Redesigning a minibinder against a Methylobacteriaceae 3'-5' exonuclease

The target was a 3'-5' exonuclease from Methylobacteriaceae: MSILVAGWDTETTGLQYGDHRFVEIAILTYDLLTEKLVDSYVTKIDPQRSIPADVQRIHGIGPKDVEGCPTWEEVAPEAHKRLEAATFTVAHNGAGFDLPFVNYELRRVRLPELTKPLVDTMLHGRGTTPNGAVPNLRVFCSALGIEYDPALAHRAEYDVDVMMRAFFNARRWGAFRDLPEETALALAA

The starting design was a 65-residue minibinder: MFVDEYFKIAIKEKKFDDEFIDTLVRMYGGFSEEDFVNSMINILDNDVTEDELKTIKELYRKYLK

Modelled complex:
């Protein structure tokens, strides 16, 4: 029996869902026990609105990069299917950012909210820092023996790949803290 | 993972509009001051000026306390 875990990340036109839209999503699905990648869904998204210049400077995605890309209406069923097929999902800062944003965007296109437990490598990753602070992705990876290459940073597939390599080490070494009971049971499967 | 870089820039430039504050509260609501301050120091790559530290503490006390 295969147990699926999906790591995911999004890029947006800004912080506030409702006003802003997605410009990219990456979803990498793994077999939990073998730790092997079994599916990859990575796409840029036409946000159907402007991309503020200060946001573009952060993630490098401008109007030319999203021209001709699918809209969220086209991407959302594929994203929902993959995230709901996993037993649980993993996202850095997902609880505070990606999950509320994607649930709003799913409702906007008349799809159900996500229902699976979420391991947040920021919120639940405090065991990787000596002072109990939440880690950023680089700190999380470094503490778990995963090199984070700055030349490859901000590429969605790369960021999810290194996050998931660090996730598997964190799972093996018992580094996650403050997991809700349902999420902790899913992680232990 | 653009949010951490957004927060770093906002703290350095002291740009705290409603969108930033709403997101700050959603992400860090319920944190102690110590945990929030240490988390922001990590976002700033442990390169925090005295002025930035003061700003971080003021954000907590105004919006998260």
């Amino acid at each position: 029996m295969s147990i699926l875990v999906a790591g995911w990340d999004t890029e947006t036109t800004g912080l506030q869902y409702g006003d802003h839209r997605f410009v990219e999503i990456a979803i990498l699905t793994y077999d939990l026990l073998t730790e092997k990648l079994v599916d990859s869904y990575v796409t840029k998204i036409d946000p159907q609105r402007s991309i503020p210049a200060d946001v573009q400077r952060i993630h490098g995605i401008g109007p030319k990069d999203v021209e001709g890309c699918p809209t969220w209406e086209e991407v959302a069923p594929e994203a929902h299917k993959r995230l709901e097929a996993a037993t649980f999902t993993v996202a850095h800062n997902g609880a505070g950012f990606d999950l509320p944003f994607v649930n709003y965007e799913l409702r906007r296109v008349r799809l159900p909210e996500l229902t699976k437990p979420l391991v947040d490598t920021m919120l639940h990753g405090r065991g990787t820092t000596p002072n109990g602070a939440v880690p950023n992705l680089r700190v999380f990876c470094s503490a778990l023996g995963i090199e984070y290459d700055p030349a490859l940073a901000h590429r969605a597939e790369y960021d999810v790949d290194v996050m998931m390599r660090a996730f598997f080490n964190a799972r093996r070494w018992g580094a996650f803290r403050d997991l809700p009971e349902e999420t902790a049971l899913a992680l232990a499967a | 993972m653009f949010v951490d870089e957004y927060f770093k820039i906002a703290i350095k430039e002291k740009k705290f509009d409603d969108e930033f504050i709403d997101t700050l509260v959603r992400m860090y609501g319920g944190f102690s001051e110590e945990d929030f301050v240490n988390s922001m120091i990590n976002i700033l790559d442990n390169d925090v000026t005295e002025d930035e530290l003061k700003t971080i503490k003021e954000l907590y006390r105004k919006y998260l306390k």

All structures and binding outcomes described here were predicted by computation, and none was measured.

The first mutant, F20M+N42H, was predicted to bind less avidly than the starting design, which remained the running best. In the binder's second helix, M20 only grazed target L15, as F20 had. In the third helix, H42 kept the hydrogen bond to the backbone of target V134 and reached target T129, but lost the bond from its own backbone to target N136. Either substitution could have been responsible.

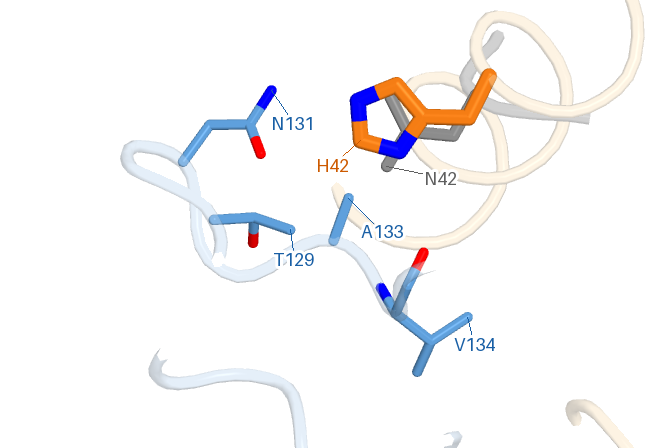
N42H is shown with the old side chain in gray, the new one in orange, and target T129, N131, A133 and V134 in blue. Throughout, dashed lines are the polar contacts of just the one model drawn; the text follows the consensus of the predictions, so the two can differ.

The M27G form performed far worse than the running best in the predictions. M27, on the binder's second helix, had rested against target N93 and G96, whereas glycine made little contact. Binder Y28 picked up target M122, apparently without compensating. Glycine both removes packing and tends to loosen a helix, and either effect may have mattered.

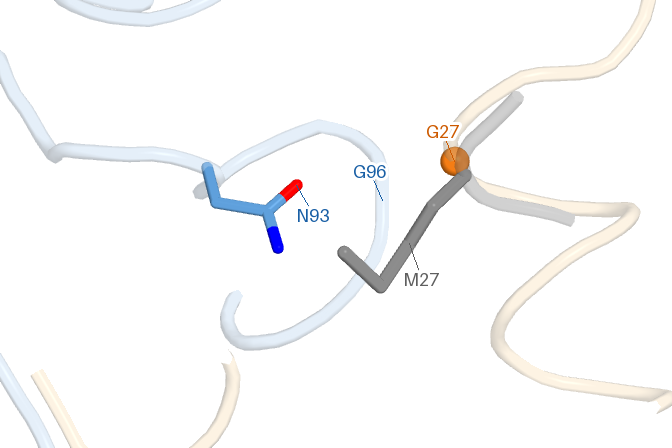
M27G is shown beside target N93 and G96.

With E19L, the binder ranked far below the running best in predicted binding. Leucine preserved this second-helix position's contacts with target L15 and Q16 but could not make glutamate's hydrogen bond to target H20. A greasy side chain may have been a poor match for this partly polar patch.

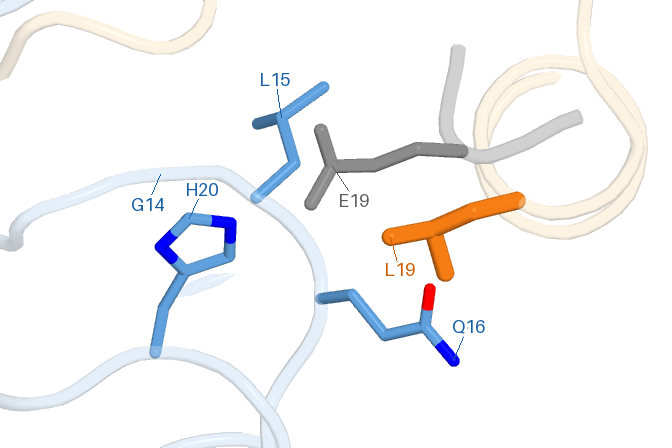
E19L is shown with target G14, L15, Q16 and H20.

The E19S mutant was computed to bind about as well as the running best and was not kept. Serine also gave up the bond to target H20, and it hardly reached target L15 and Q16. The missing bond alone was therefore unlikely to explain the leucine result, which more plausibly reflected leucine's nonpolar bulk.

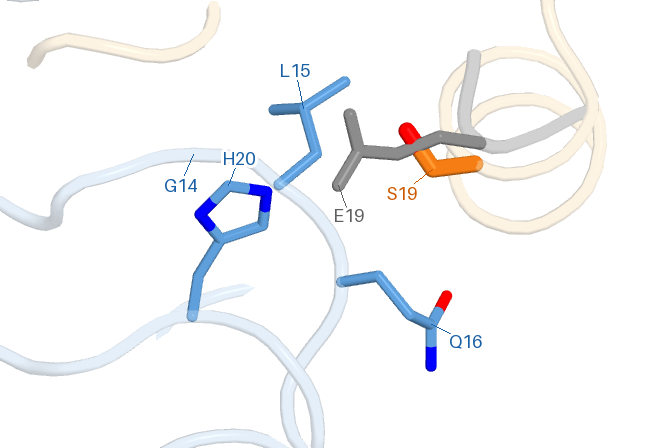
E19S appears next to target G14, L15, Q16 and H20.

V3A improved predicted target engagement and became the running best. In the binder's first helix, valine had touched target L15 and F97, while alanine kept only F97. Elsewhere, binder E19 gained a hydrogen bond to the backbone of target L15, and binder M27 and N38 lost contact with target N93 and N131, respectively. The smaller residue may have let the binder settle differently, though the contacts offered no clear explanation.

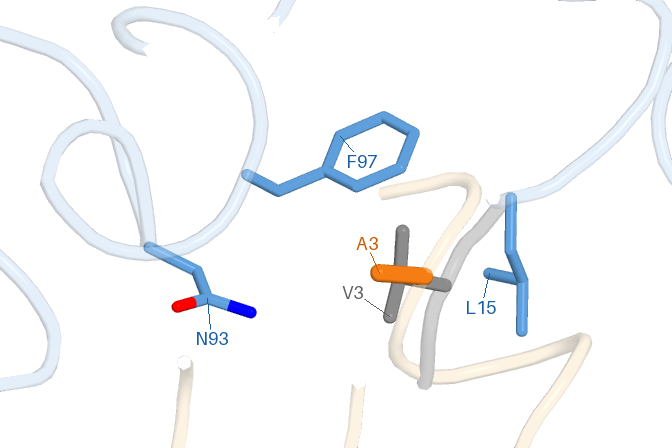
V3A is shown among target L15, N93 and F97.

The D4Y mutant was expected to bind less avidly than the running best. Binder D4, in the first helix, had been only loosely near target H92, N93 and N136. Tyrosine lay against target N136, and the backbone of binder M1 gained a hydrogen bond to target D9. These added contacts did not explain the decline.

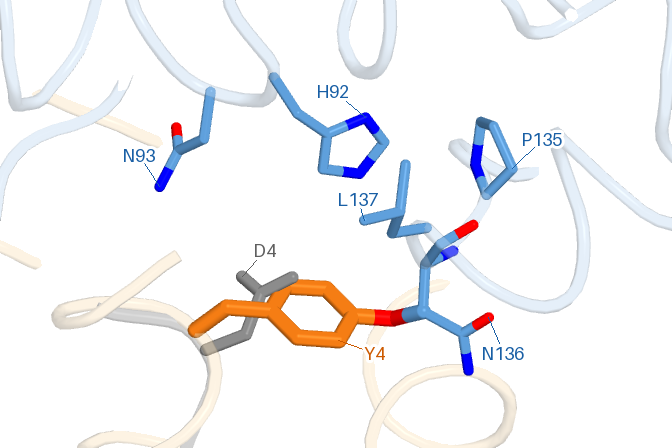
D4Y is shown with target H92, N93, P135, N136 and L137.

The F20L form performed far worse in the predictions. Both side chains leaned on target L15, but the surroundings shifted. Binder E19 lost its packing against target L15 and its hydrogen bonds to the backbone of target L15 and Q16, while binder M27, Y28 and N38 gained contacts elsewhere. The aromatic ring may have helped position the second helix against this target loop.

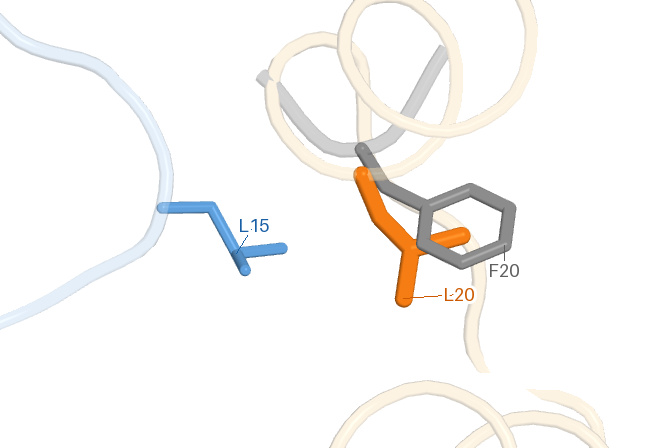
F20L appears beside target L15.

With D4E+N42S, the binder was predicted to rank alongside the running best, and neither substitution was kept. The longer E4 formed hydrogen bonds to target H92 and the backbone of target L137, and touched target N136. Binder S42 kept its backbone bond to target N136 but lost the bond to target V134. Gain and loss may have cancelled, or neither may have mattered much.

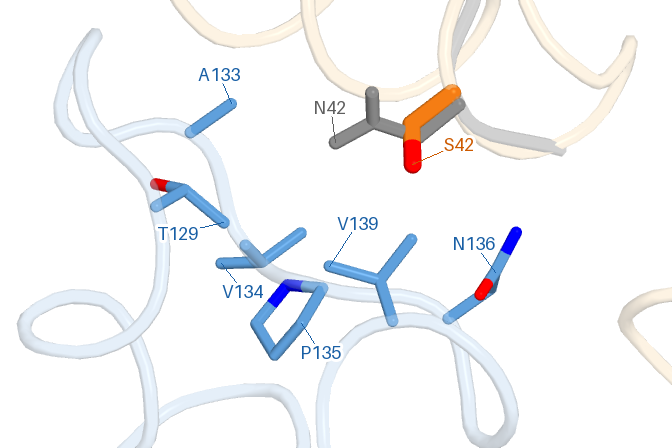
N42S is shown near target residues including V134, P135 and N136.

The E19D+S39N mutant was predicted to bind better and became the running best, with V3A still in place. Binder D19 stayed against target Q16 but gave up glutamate's hydrogen bonds, and it remained near the like charge of the target's own D19. In the third helix, binder N39 settled against target V134, which serine had only brushed. Binder R26 also gained a hydrogen bond to target Q16, while binder M27 and Y28 met target F97 and M122, respectively. Closer packing may have outweighed the lost bonds, but neither substitution could be credited alone.

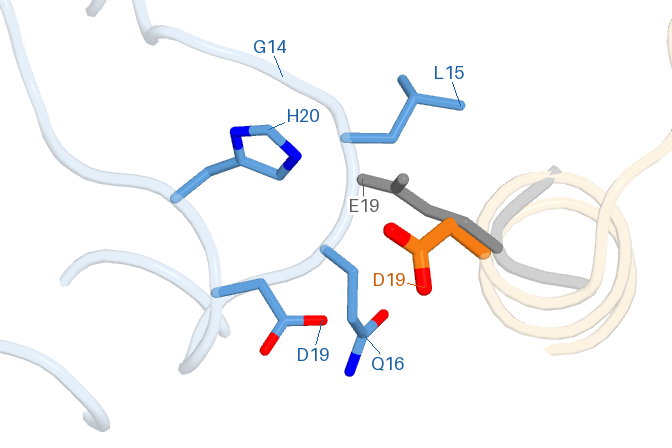
E19D is shown with target G14, L15, Q16, D19 and H20.

R26L+N38L sharply reduced modelled target engagement. From the second helix, binder R26 had hydrogen-bonded to target Q16 and the backbone of target G96 while lying against target Y17 and P100. Leucine, shorter and unable to donate side-chain hydrogen bonds, lost nearly all of this. In the third helix, binder L38 made closer contact with target A133. Losing arginine seemed the likelier cause, although the pair was not separated.

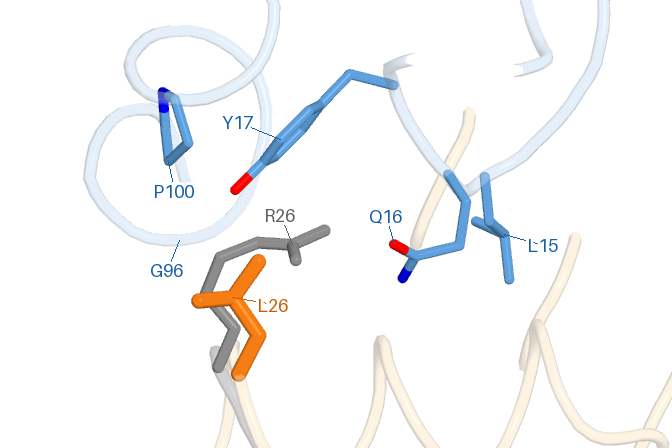
R26L is shown among target L15, Q16, Y17, G96 and P100.

The M1A+F31Y mutant was predicted to bind far less avidly than the running best. At the binder's N-terminus, M1 had reached target D9, H92 and L137, where alanine had little to offer. In a binder loop, F31 had sat against target L123 and V134, which tyrosine only skimmed. Hydrophobic packing thinned at both positions, so either could have contributed.

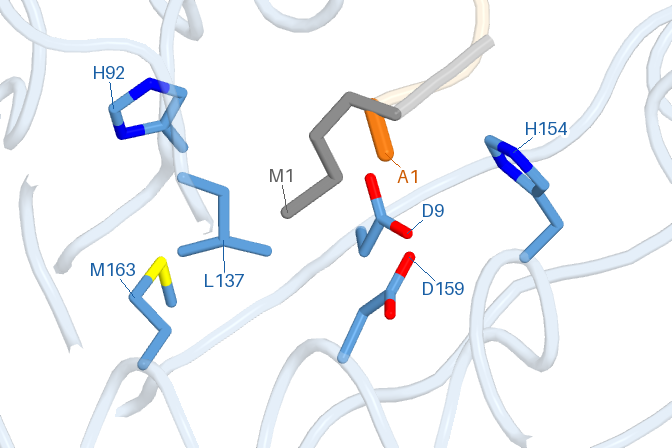
M1A appears near target residues including D9, H92, L137 and D159.

The A3V+I9L form performed better in the predictions and became the running best, retaining E19D and S39N. The restored valine touched target N93 as well as F97, and neighboring binder D4 gained a hydrogen bond to target N93, although some contacts elsewhere disappeared. Farther along the first helix, binder L9 met target I58 just as isoleucine had. Since alanine had earlier been favored at position 3, either that preference depended on the surrounding sequence or I9L outweighed a cost of valine.

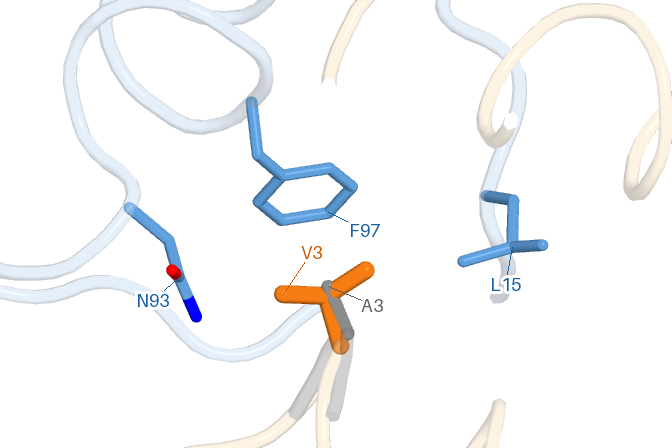
A3V is shown with target L15, N93 and F97.

With F2G, the binder ranked far below the running best in predicted binding. The phenylalanine near the start of the first helix had nestled among target G14, V55, I58, H59 and F97. Glycine left that largely hydrophobic pocket unfilled, and binder M1 and V3 lost contacts too. This single substitution suggested that the ring anchored the binder's N-terminal end, though glycine's flexibility may have added to the cost.

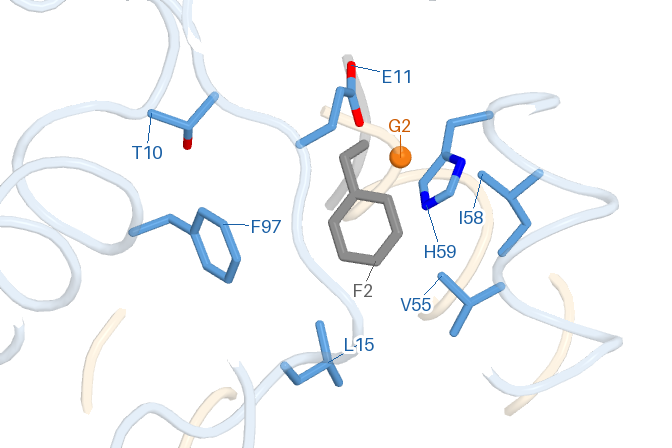
F2G is shown among target residues including V55, I58, H59 and F97.

The E5T+I43M mutant was computed to bind far worse. In the first helix, binder E5 had lain along target I58 and H154, and threonine kept only I58. Binder position 43, in the third helix, scarcely met target N136 before or after. So small a contact change did not explain so large a drop. Threonine's weaker preference for helices or altered packing within the binder might have contributed.

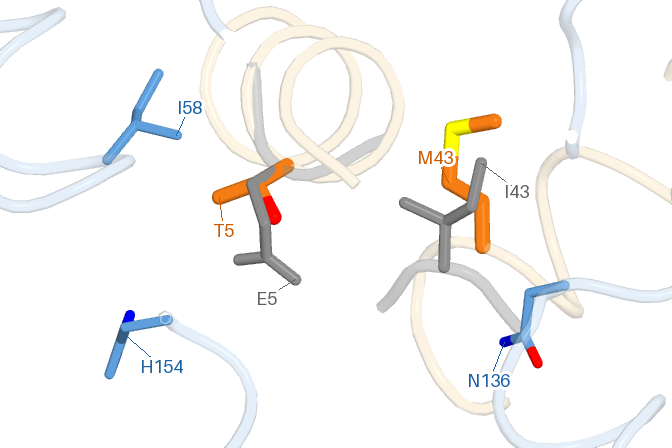
E5T and I43M are shown with target I58, N136 and H154.

F2A+E5Q greatly reduced predicted target engagement. Of the pocket residues, binder A2 retained only target H59. Binder Q5 kept glutamate's contacts and added a hydrogen bond to target H154, and the binder's N-terminal backbone formed new bonds to target D9 and E11. Binder M1, however, lost packing against target D9 and L137. As with glycine, the missing ring was the likely problem, and the new polar contacts apparently could not replace it.

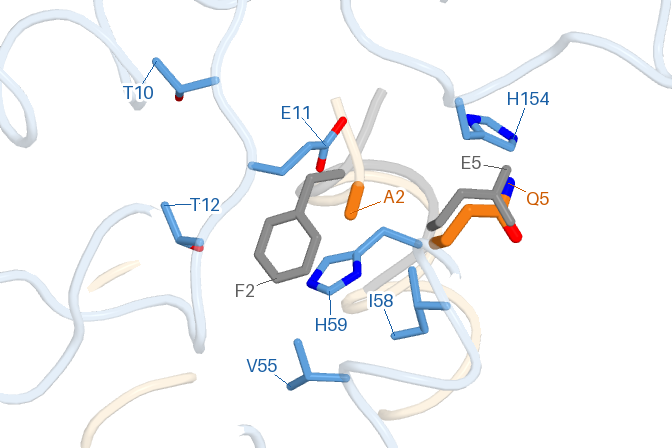
F2A and E5Q appear with target residues including E11, I58, H59 and H154.

The E5M+R26H mutant was expected to bind far less avidly than the running best. Binder M5 preserved contact with target I58 and H154. Binder H26 still bonded to the backbone of target G96 but lost arginine's packing against target G96 and P100. Binder V3 and D4 also let go of target N93, while binder E13 gained a salt bridge to target R57. The result fitted a need for arginine's reach, but a cost from replacing binder E5 was also possible.

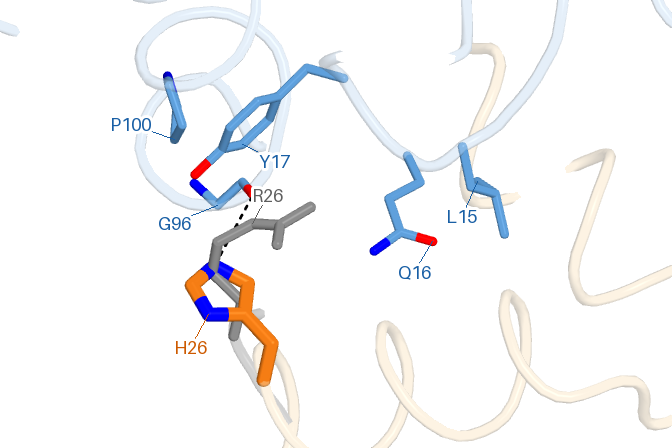
R26H is shown beside target L15, Q16, Y17, G96 and P100.

The F2N+N42L form performed worse than the running best in the predictions. Binder N2 kept contact with target I58 and hydrogen-bonded to target H154, but left most of the pocket, and binder M1 lost its packing against target D9, H92 and L137. Binder L42 lost the backbone bond to target N136. A small polar residue again seemed no substitute for a well-packed ring, though position 42 may have shared the cost.

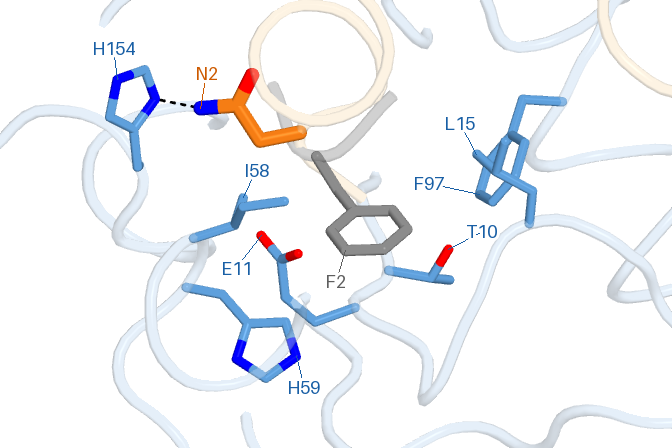
F2N is shown near target residues including L15, I58, H59, F97 and H154.

With F2N+L9Y, the binder ranked far below the running best in predicted binding. Binder N2 again bonded to target H154 instead of filling the pocket, and binder M1 lost the same packing. Binder Y9 touched target D54 in place of I58. The steeper drop hinted that losing target I58 from both positions was costly, though tyrosine was never tested alone.

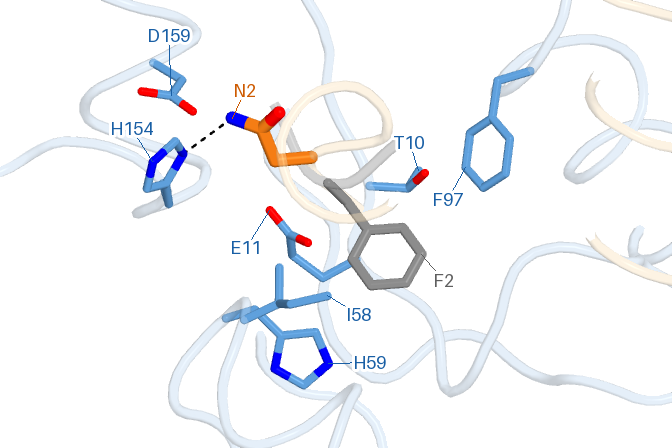
F2N appears with target residues including E11, I58, H59, H154 and D159.

The best design overall was the one produced by A3V+I9L, and it was predicted to bind far better than the start, with a confidently modelled interface. Because position 3 had returned to valine, its net change was I9L+E19D+S39N.

Its sequence was: MFVDEYFKLAIKEKKFDDDFIDTLVRMYGGFSEEDFVNNMINILDNDVTEDELKTIKELYRKYLK

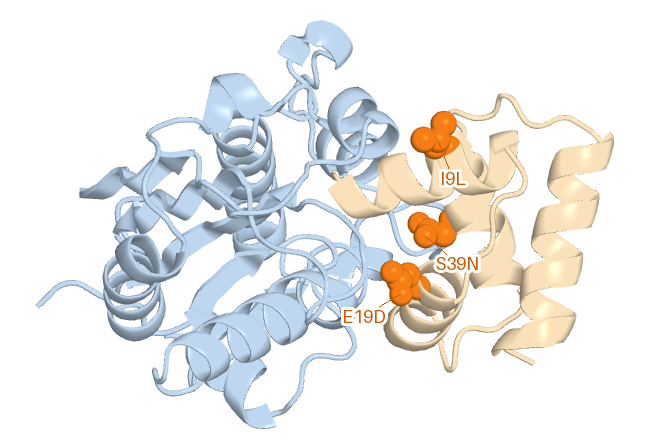
The whole final complex is shown with the target in pale blue, the binder in pale orange, and the side chains that differ from the start as orange spheres.

For this target, the predictions favored a first helix anchored by phenylalanine at binder position 2, in the pocket lined by target V55, I58, H59 and F97. Around it, they favored a long hydrophobic residue at position 1, a small nonpolar one at 3, glutamate at 5 and an aliphatic residue at 9, although the evidence for 1, 5 and 9 came only from paired substitutions. On the second helix, they favored a polar residue at 19, phenylalanine at 20 against target L15, methionine at 27 and, on paired evidence, arginine at 26 reaching target G96 and P100. In the best model, binder F31 and N39 covered target V134, binder D35 formed a salt bridge with target R126, and the backbone of binder N42 bonded to target N136.

The predictions argued against shrinking binder F2 or M27, putting leucine at 19 or 20, or putting tyrosine at 4. They also cautioned against trading hydrophobic packing for extra hydrogen bonds: every mutant that gave up the ring at position 2 was predicted to bind worse, whatever new bonds it made.